The target is a PilZ domain-containing protein from Pseudomonadota, possibly a single domain of it. Its site combines a hydrophobic helical surface with loops bearing aromatic and charged residues.

Target sequence: MSKLRISRDSGYADRARKYTVMCEDKALGKIGNGESVEFDVPPGEKEVYLKVDWCRSNKVRINVPTEGTAQLSGGSNLRGPRIMLAIVYVLFKPHDYLWLTAKAD

Starting nanobody (VHH) sequence: DVQLVESGGGLVQPGGSLRLSCAASGFVYGTIVEGWFRQAPGKEREFIGAILVSSGQLFYAISEKGRFTISRDNSKNTLYLQMNSLRPEDTAVYYCAKIVFSRDGSLQINMYWGQGTLVTVSS

All structures and binding effects here are computed, not measured. Numbering is sequential along each chain, without an antibody scheme. Every substitution is in the binder, and each mutant is compared with the reference, the best design so far.

## Mutant 1

How does the CDR3 mutant p.Gly105Val, p.Leu107Phe, p.Ile109Leu bind compared with the start?

Result: Far more weakly, in prediction. The original residues form backbone hydrogen bonds with target Arg15, Asp14 and Arg17, respectively. The mutant cannot be placed reliably, so the cause stays open.

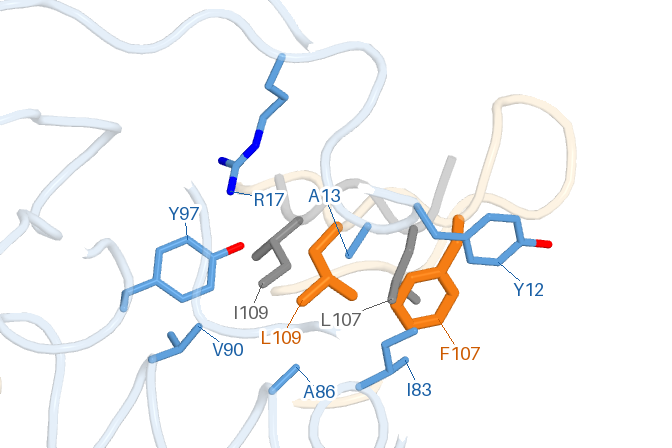
Binder p.Leu107Phe and p.Ile109Leu (old side chains gray, new orange) with target Ala13, Arg17 and Tyr97 (blue). Dashes in these pictures mark polar contacts in a single prediction; some don't hold up in repeat predictions, and the text doesn't count them.

## Mutant 2

Are p.Phe101Tyr, p.Ser106Tyr and p.Leu107Asn in CDR3 beneficial, detrimental or neutral?

Result: Predicted to be highly detrimental. Binder Phe101 originally touches target Ile83 and Ala86, while Leu107 meets target Ala13 and Pro81. Added polarity may suit these nonpolar partners poorly, but no dependable pose emerges.

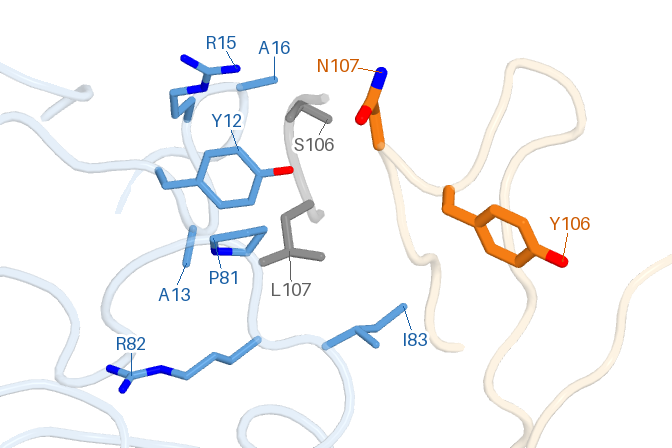
p.Leu107Asn and p.Ser106Tyr, overlaid on the reference pose, with target Tyr12, Arg15 and Pro81.

## Mutant 3

Is binding stronger or weaker with p.Phe101Trp, p.Leu107Asp and p.Met111Asn in CDR3?

Result: Much weaker, as computed. Binder Met111 originally lies against target Asp53, Trp54 and Val90. Making both it and Leu107 polar plausibly sacrifices hydrophobic packing, although the new arrangement is uncertain.

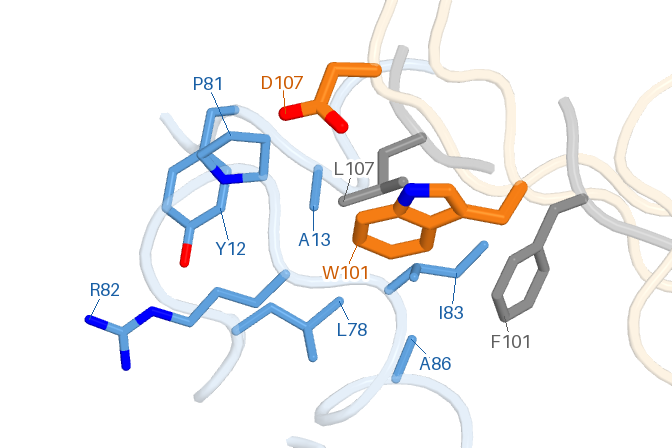
p.Leu107Asp and p.Phe101Trp with target Pro81, Ile83 and Ala86.

## Mutant 4

How does the CDR3 mutant p.Leu107Val, p.Gln108Glu compare with the reference?

Result: It is predicted to bind more tightly and becomes the reference. The smaller Val107 keeps the backbone bond to target Asp14 and trades target Ala13 for Leu78. Glu108 leaves target Arg17 and hydrogen-bonds to the Arg15 backbone, despite Asp14's nearby negative charge. Elsewhere, binder Thr31, Ala50 and Phe59 gain helix contacts, while Glu44 loses a salt bridge. Neither substitution can be credited alone.

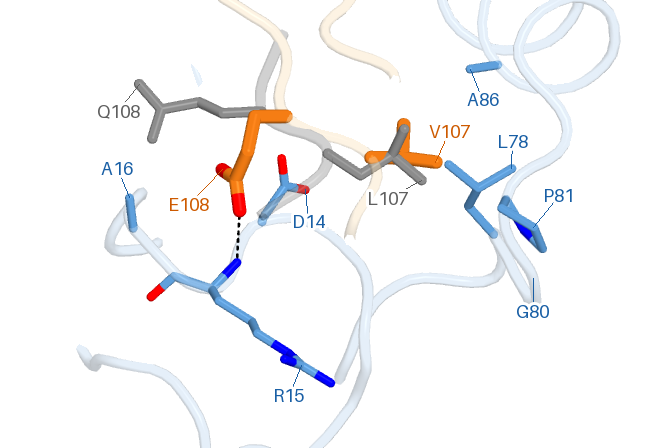
p.Leu107Val and p.Gln108Glu with target Asp14, Arg15 and Leu78.

## Mutant 5

Are p.Phe59Met in CDR2, p.Glu108Phe and p.Met111Asn beneficial, detrimental or neutral?

Result: Strongly detrimental, as modelled. Met59 keeps the same partners. Phe108 reaches target Arg17 and Trp54 but forfeits the Arg15 hydrogen bond; Asn111 bonds to target Asp53 but loses Val90. The new contacts apparently do not compensate.

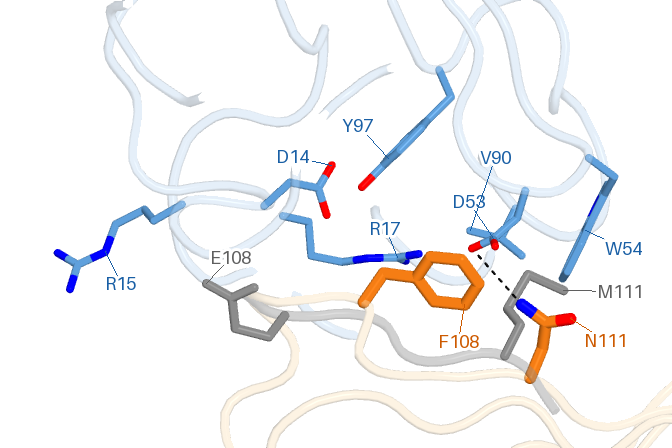
p.Glu108Phe and p.Met111Asn with target Arg17, Asp53 and Trp54.

## Mutant 6

Is binding stronger or weaker with p.Val33Gly in CDR1 and p.Phe101Glu?

Result: Predicted to be far weaker, with no reliable pose. Together, binder Val33 and Phe101 cover target Ile83, Ala86, Ile87, Val90 and Leu91. Removing one side chain and charging the other probably undermines this hydrophobic patch.

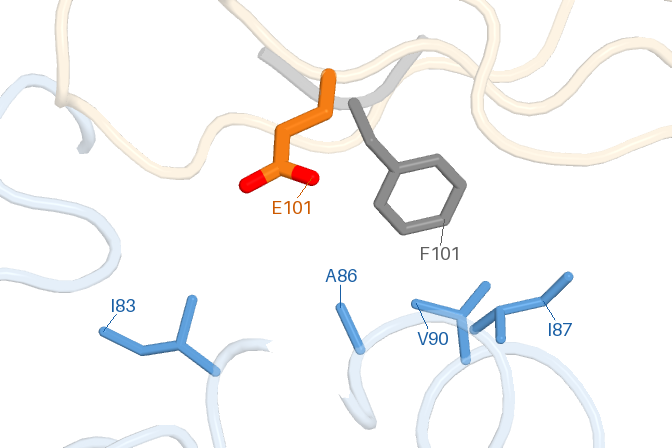
p.Phe101Glu with target Ile83, Ala86, Ile87 and Val90.

## Mutant 7

How does the p.Val107Tyr, p.Glu108Gln mutant bind?

Result: Much more weakly than the reference, by computation. Tyrosine may fit poorly where valine meets target Leu78 and Pro81, and glutamine may lose the bond to target Arg15. The placement is too uncertain to tell.

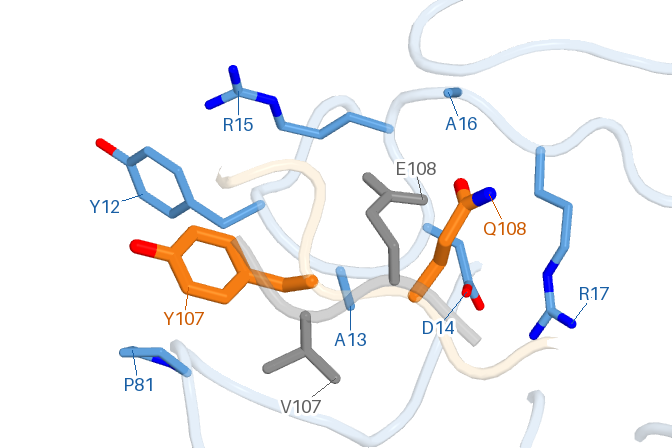
p.Val107Tyr and p.Glu108Gln with target Asp14, Arg15 and Pro81.

## Mutant 8

Are p.Ala50Ile in CDR2, p.Val107Ile and p.Ile109Met beneficial, detrimental or neutral?

Result: Expected to be very detrimental. In the reference, Ala50 touches target Leu91, and Ile109 touches target Arg17 and Tyr97. All three replacements stay hydrophobic but are bigger or longer, so crowding is possible, though no trustworthy structure confirms it.

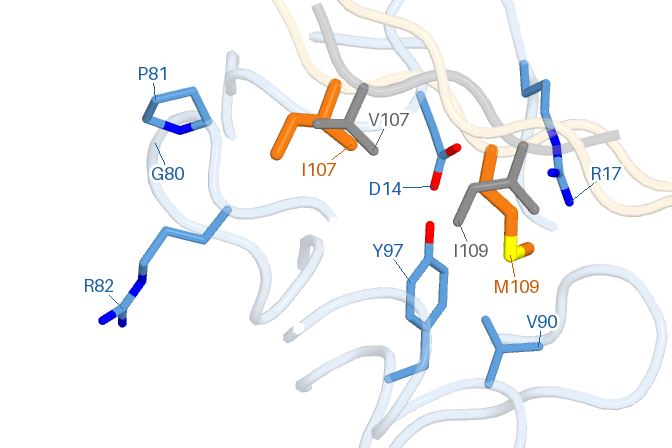
p.Val107Ile and p.Ile109Met with target Arg17, Pro81 and Tyr97.

## Mutant 9

Is binding stronger or weaker with p.Thr31Tyr in CDR1, p.Ser106Ile and p.Ile109Gln?

Result: Far weaker, in prediction. Tyr31 retains target Ile83, and Gln109 adds a hydrogen bond to target Tyr97. However, Ile106 only grazes serine's partners, target Tyr12 and Arg15, and binder Glu108 loses its backbone partner, suggesting a less well seated CDR3.

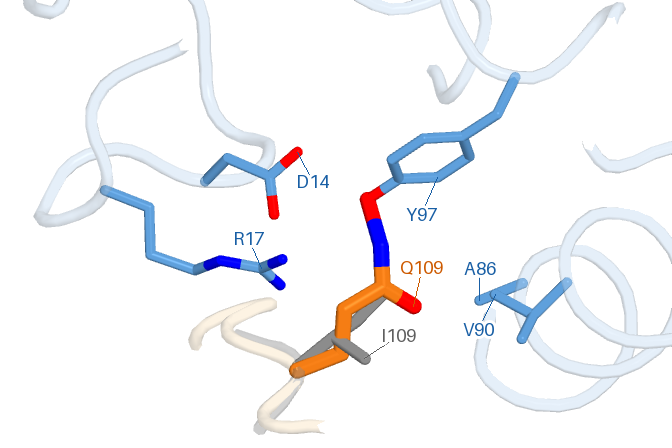
p.Ile109Gln with target Arg17, Val90 and Tyr97.

## Mutant 10

How does the mutant with p.Thr31Ile, plus p.Arg103Ile and p.Ser106Ile in CDR3, bind?

Result: Its modelled binding is tighter, making it the new reference. Ile31 keeps target Ile83, Ile103 adds target Pro81, and Ile106 adds target Ala13. Broader hydrophobic coverage may explain the gain. Ile106 also appears in mutant 9, where it hardly engages, so its contacts depend on context.

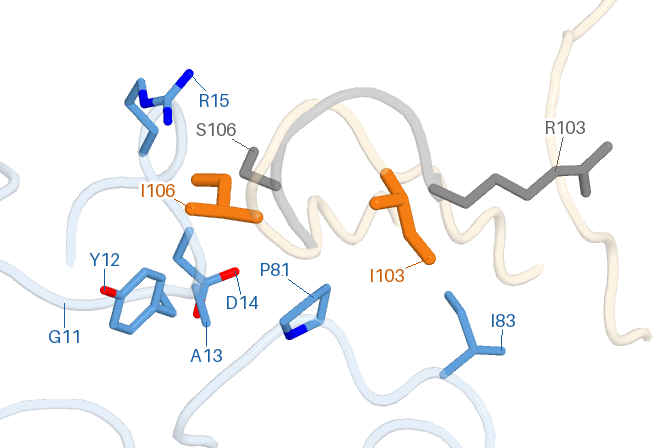
p.Ser106Ile and p.Arg103Ile with target Ala13, Pro81 and Ile83.

## Mutant 11

Are p.Ile106Gly, p.Val107Leu and p.Ile109Val beneficial, detrimental or neutral?

Result: Predicted to be beneficial, so all three carry forward. Gly106 and Val109 give up packing, while Leu107 exchanges target Pro81 and Ile83 for Tyr12. The backbone bonds at 107 and 109 persist, Gly105 regains one to target Arg15, and Phe101 recovers target Val90. Smaller side chains at 106 and 109 may help the loop settle.

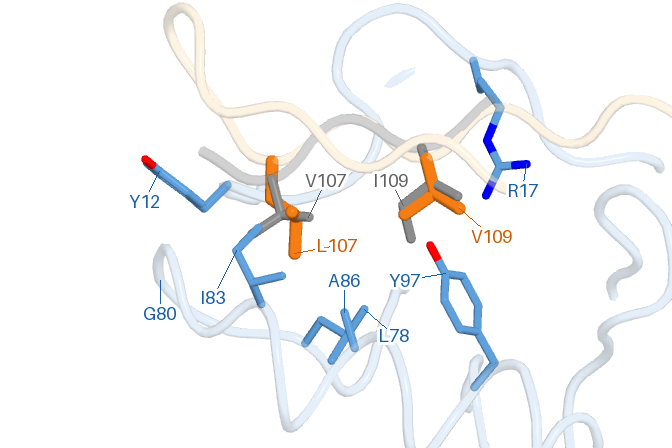
p.Val107Leu and p.Ile109Val with target Tyr12, Arg17 and Leu78.

## Mutant 12

Is binding stronger or weaker with p.Ile99Leu, p.Ile103Val and p.Met111Lys in CDR3?

Result: Much weaker, as computed, with an unresolved pose. Binder Ile99 and Met111 both touch target Val90 in the reference. Lysine's charge may be costly there, even with target Asp53 nearby, but its effect is not isolated.

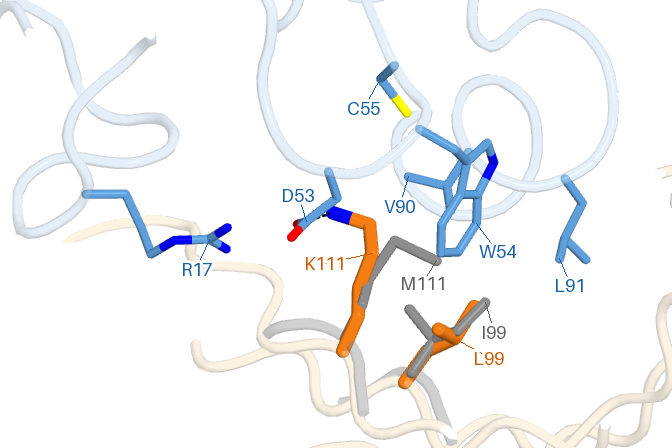
p.Met111Lys and p.Ile99Leu with target Asp53, Trp54 and Val90.

## Mutant 13

How does the p.Ile31Trp, p.Phe59Met, p.Leu107Phe mutant bind?

Result: It is expected to bind more weakly than the reference. Trp31 keeps target Ile83, and Phe107 packs more widely but loses the backbone bond to target Tyr12. Met59 drops target Met84 and Ile87, and binder Gly105 loses its hydrogen bond. These losses may outweigh the added packing.

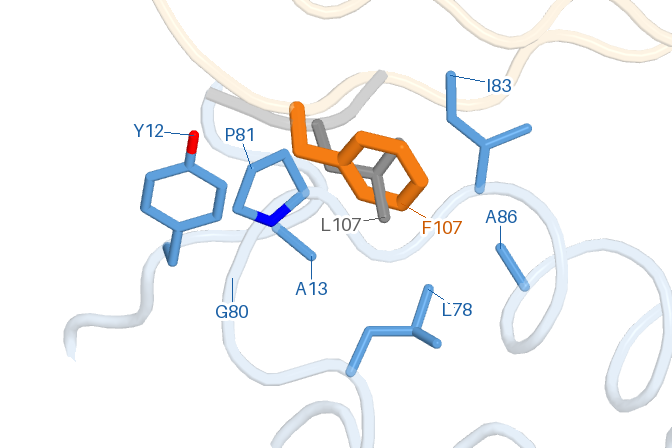
p.Leu107Phe with target Tyr12, Leu78 and Pro81.

## Mutant 14

Are p.Phe101Arg, p.Ile103Met and p.Val109Tyr beneficial, detrimental or neutral?

Result: Severely detrimental, in prediction. Arginine brings charge to a position facing the target's hydrophobic helix, and tyrosine adds bulk where the backbone bonds to target Arg17. Either could interfere, but the complex cannot be modelled with confidence.

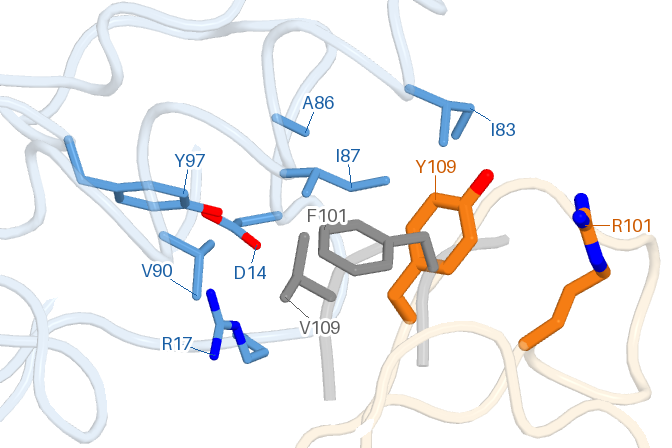
p.Val109Tyr and p.Phe101Arg, overlaid on the reference pose, with target Arg17, Ile87 and Tyr97.

## Mutant 15

Is binding stronger or weaker with p.Gly105Tyr, p.Glu108Asp and p.Met111Thr?

Result: Computed to be far weaker. Tyr105 loses the bond to target Arg15, and Asp108, perhaps too short, holds none of glutamate's contacts steadily. Thr111, like asparagine earlier, bonds to target Asp53 but leaves Val90.

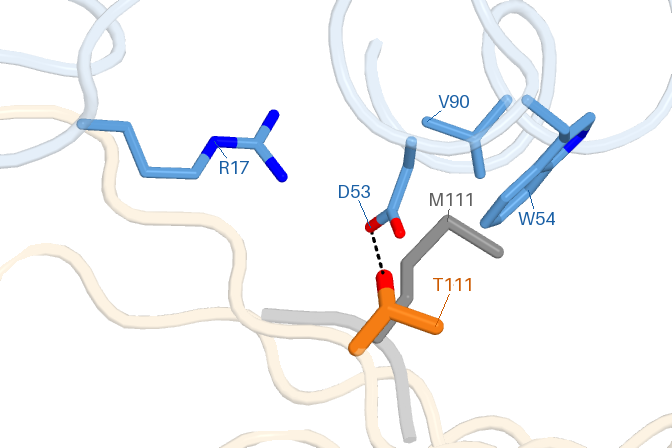
p.Met111Thr with target Asp53, Trp54 and Val90.

## Mutant 16

How does the p.Val33Phe, p.Phe101Asp mutant bind?

Result: Its predicted binding falls far below the reference, without a credible pose. Phe33 may crowd valine's partners, target Ile87 and Leu91, while Asp101 again offers charge to a nonpolar surface.

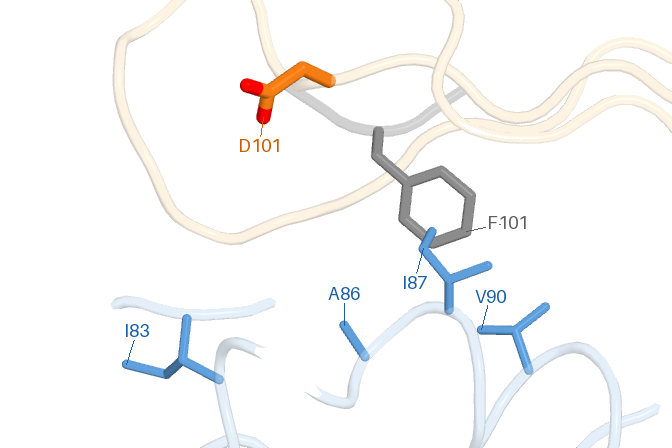
p.Phe101Asp with target Ile83, Ala86, Ile87 and Val90.

## Mutant 17

Are p.Ile31Val, p.Glu108Gln and CDR3's p.Asn110Tyr beneficial, detrimental or neutral?

Result: Highly detrimental, as modelled. Val31 retains target Ile83, and Tyr110 loses only a faint contact with target Arg17. Gln108 lacks glutamate's hydrogen bonds to the target backbone at Arg15 and Ala16, a plausible cause.

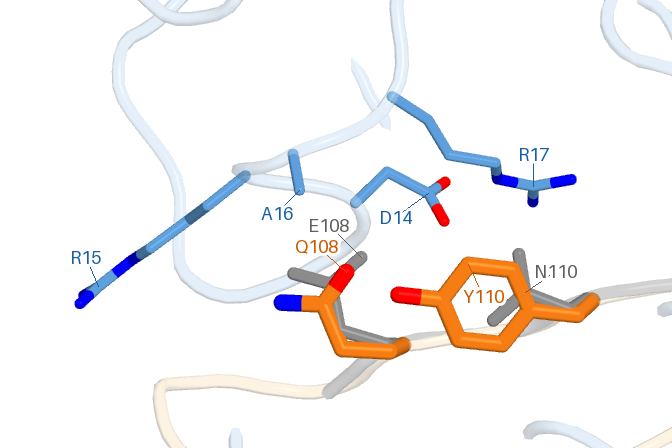
p.Glu108Gln and p.Asn110Tyr with target Arg15, Ala16 and Arg17.

## Mutant 18

Is binding stronger or weaker with p.Phe59Val, p.Ile99Leu and p.Met111Tyr?

Result: Expected to be much weaker. Tyr111 adds target Arg17, but Val59 keeps only target Phe92, and Leu99 scarcely reaches target Val90. Poorer coverage of this part of the helix probably contributes.

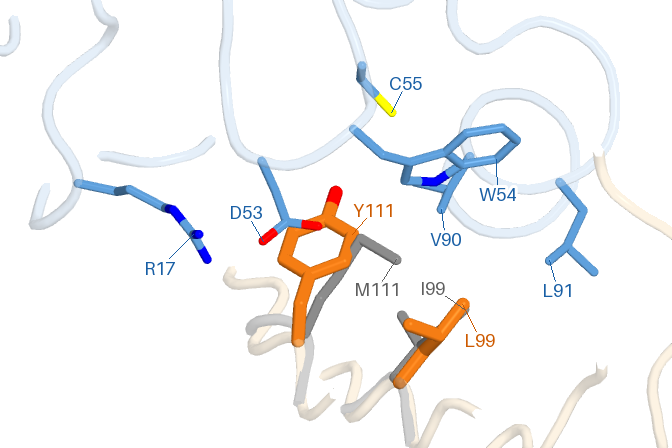
p.Met111Tyr and p.Ile99Leu with target Trp54, Val90 and Leu91.

## What the predictions favor

Mutant 11 is the best overall, with far better predicted binding than the start. Building on mutants 4 and 10, it carries p.Thr31Ile, p.Arg103Ile, p.Ser106Gly, p.Gln108Glu and p.Ile109Val, with leucine restored at 107.

Final sequence: DVQLVESGGGLVQPGGSLRLSCAASGFVYGIIVEGWFRQAPGKEREFIGAILVSSGQLFYAISEKGRFTISRDNSKNTLYLQMNSLRPEDTAVYYCAKIVFSIDGGLEVNMYWGQGTLVTVSS

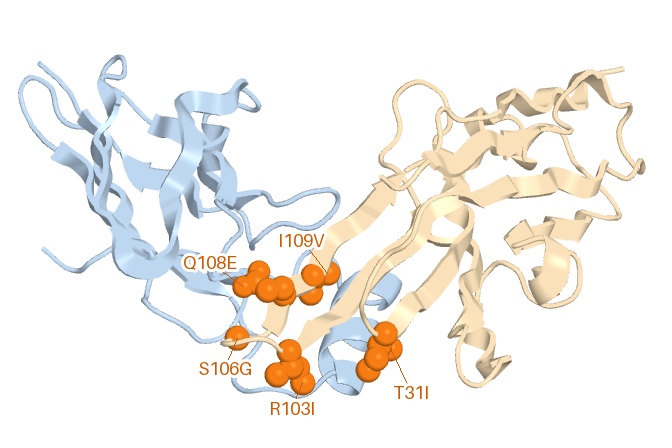
The final complex, with the target pale blue, the binder pale orange and side chains that differ from the start as orange spheres.

The predictions favor hydrophobic coverage of the target helix: aromatic rings at binder Phe47, Phe59 and Phe101, supported by aliphatic Ile31, Val33, Ala50, Ile99 and Ile103. Framework Phe37, Phe47 and Trp113 gather around target Trp54, while binder Met111 spans target Trp54 and Val90.

Along the target loop from Tyr12 to Arg17, they favor backbone hydrogen bonding, with binder glycines at 105 and 106, leucine or valine at 107, glutamate at 108 and a compact valine at 109.

Because substitutions always come in groups, individual preferences remain inferences. The predictions argue against polarity or charge at binder 101 and 111, smaller residues at 59, bulky ones at 33, 50 and 105, and extra packing gained at the expense of hydrogen bonds to the target loop.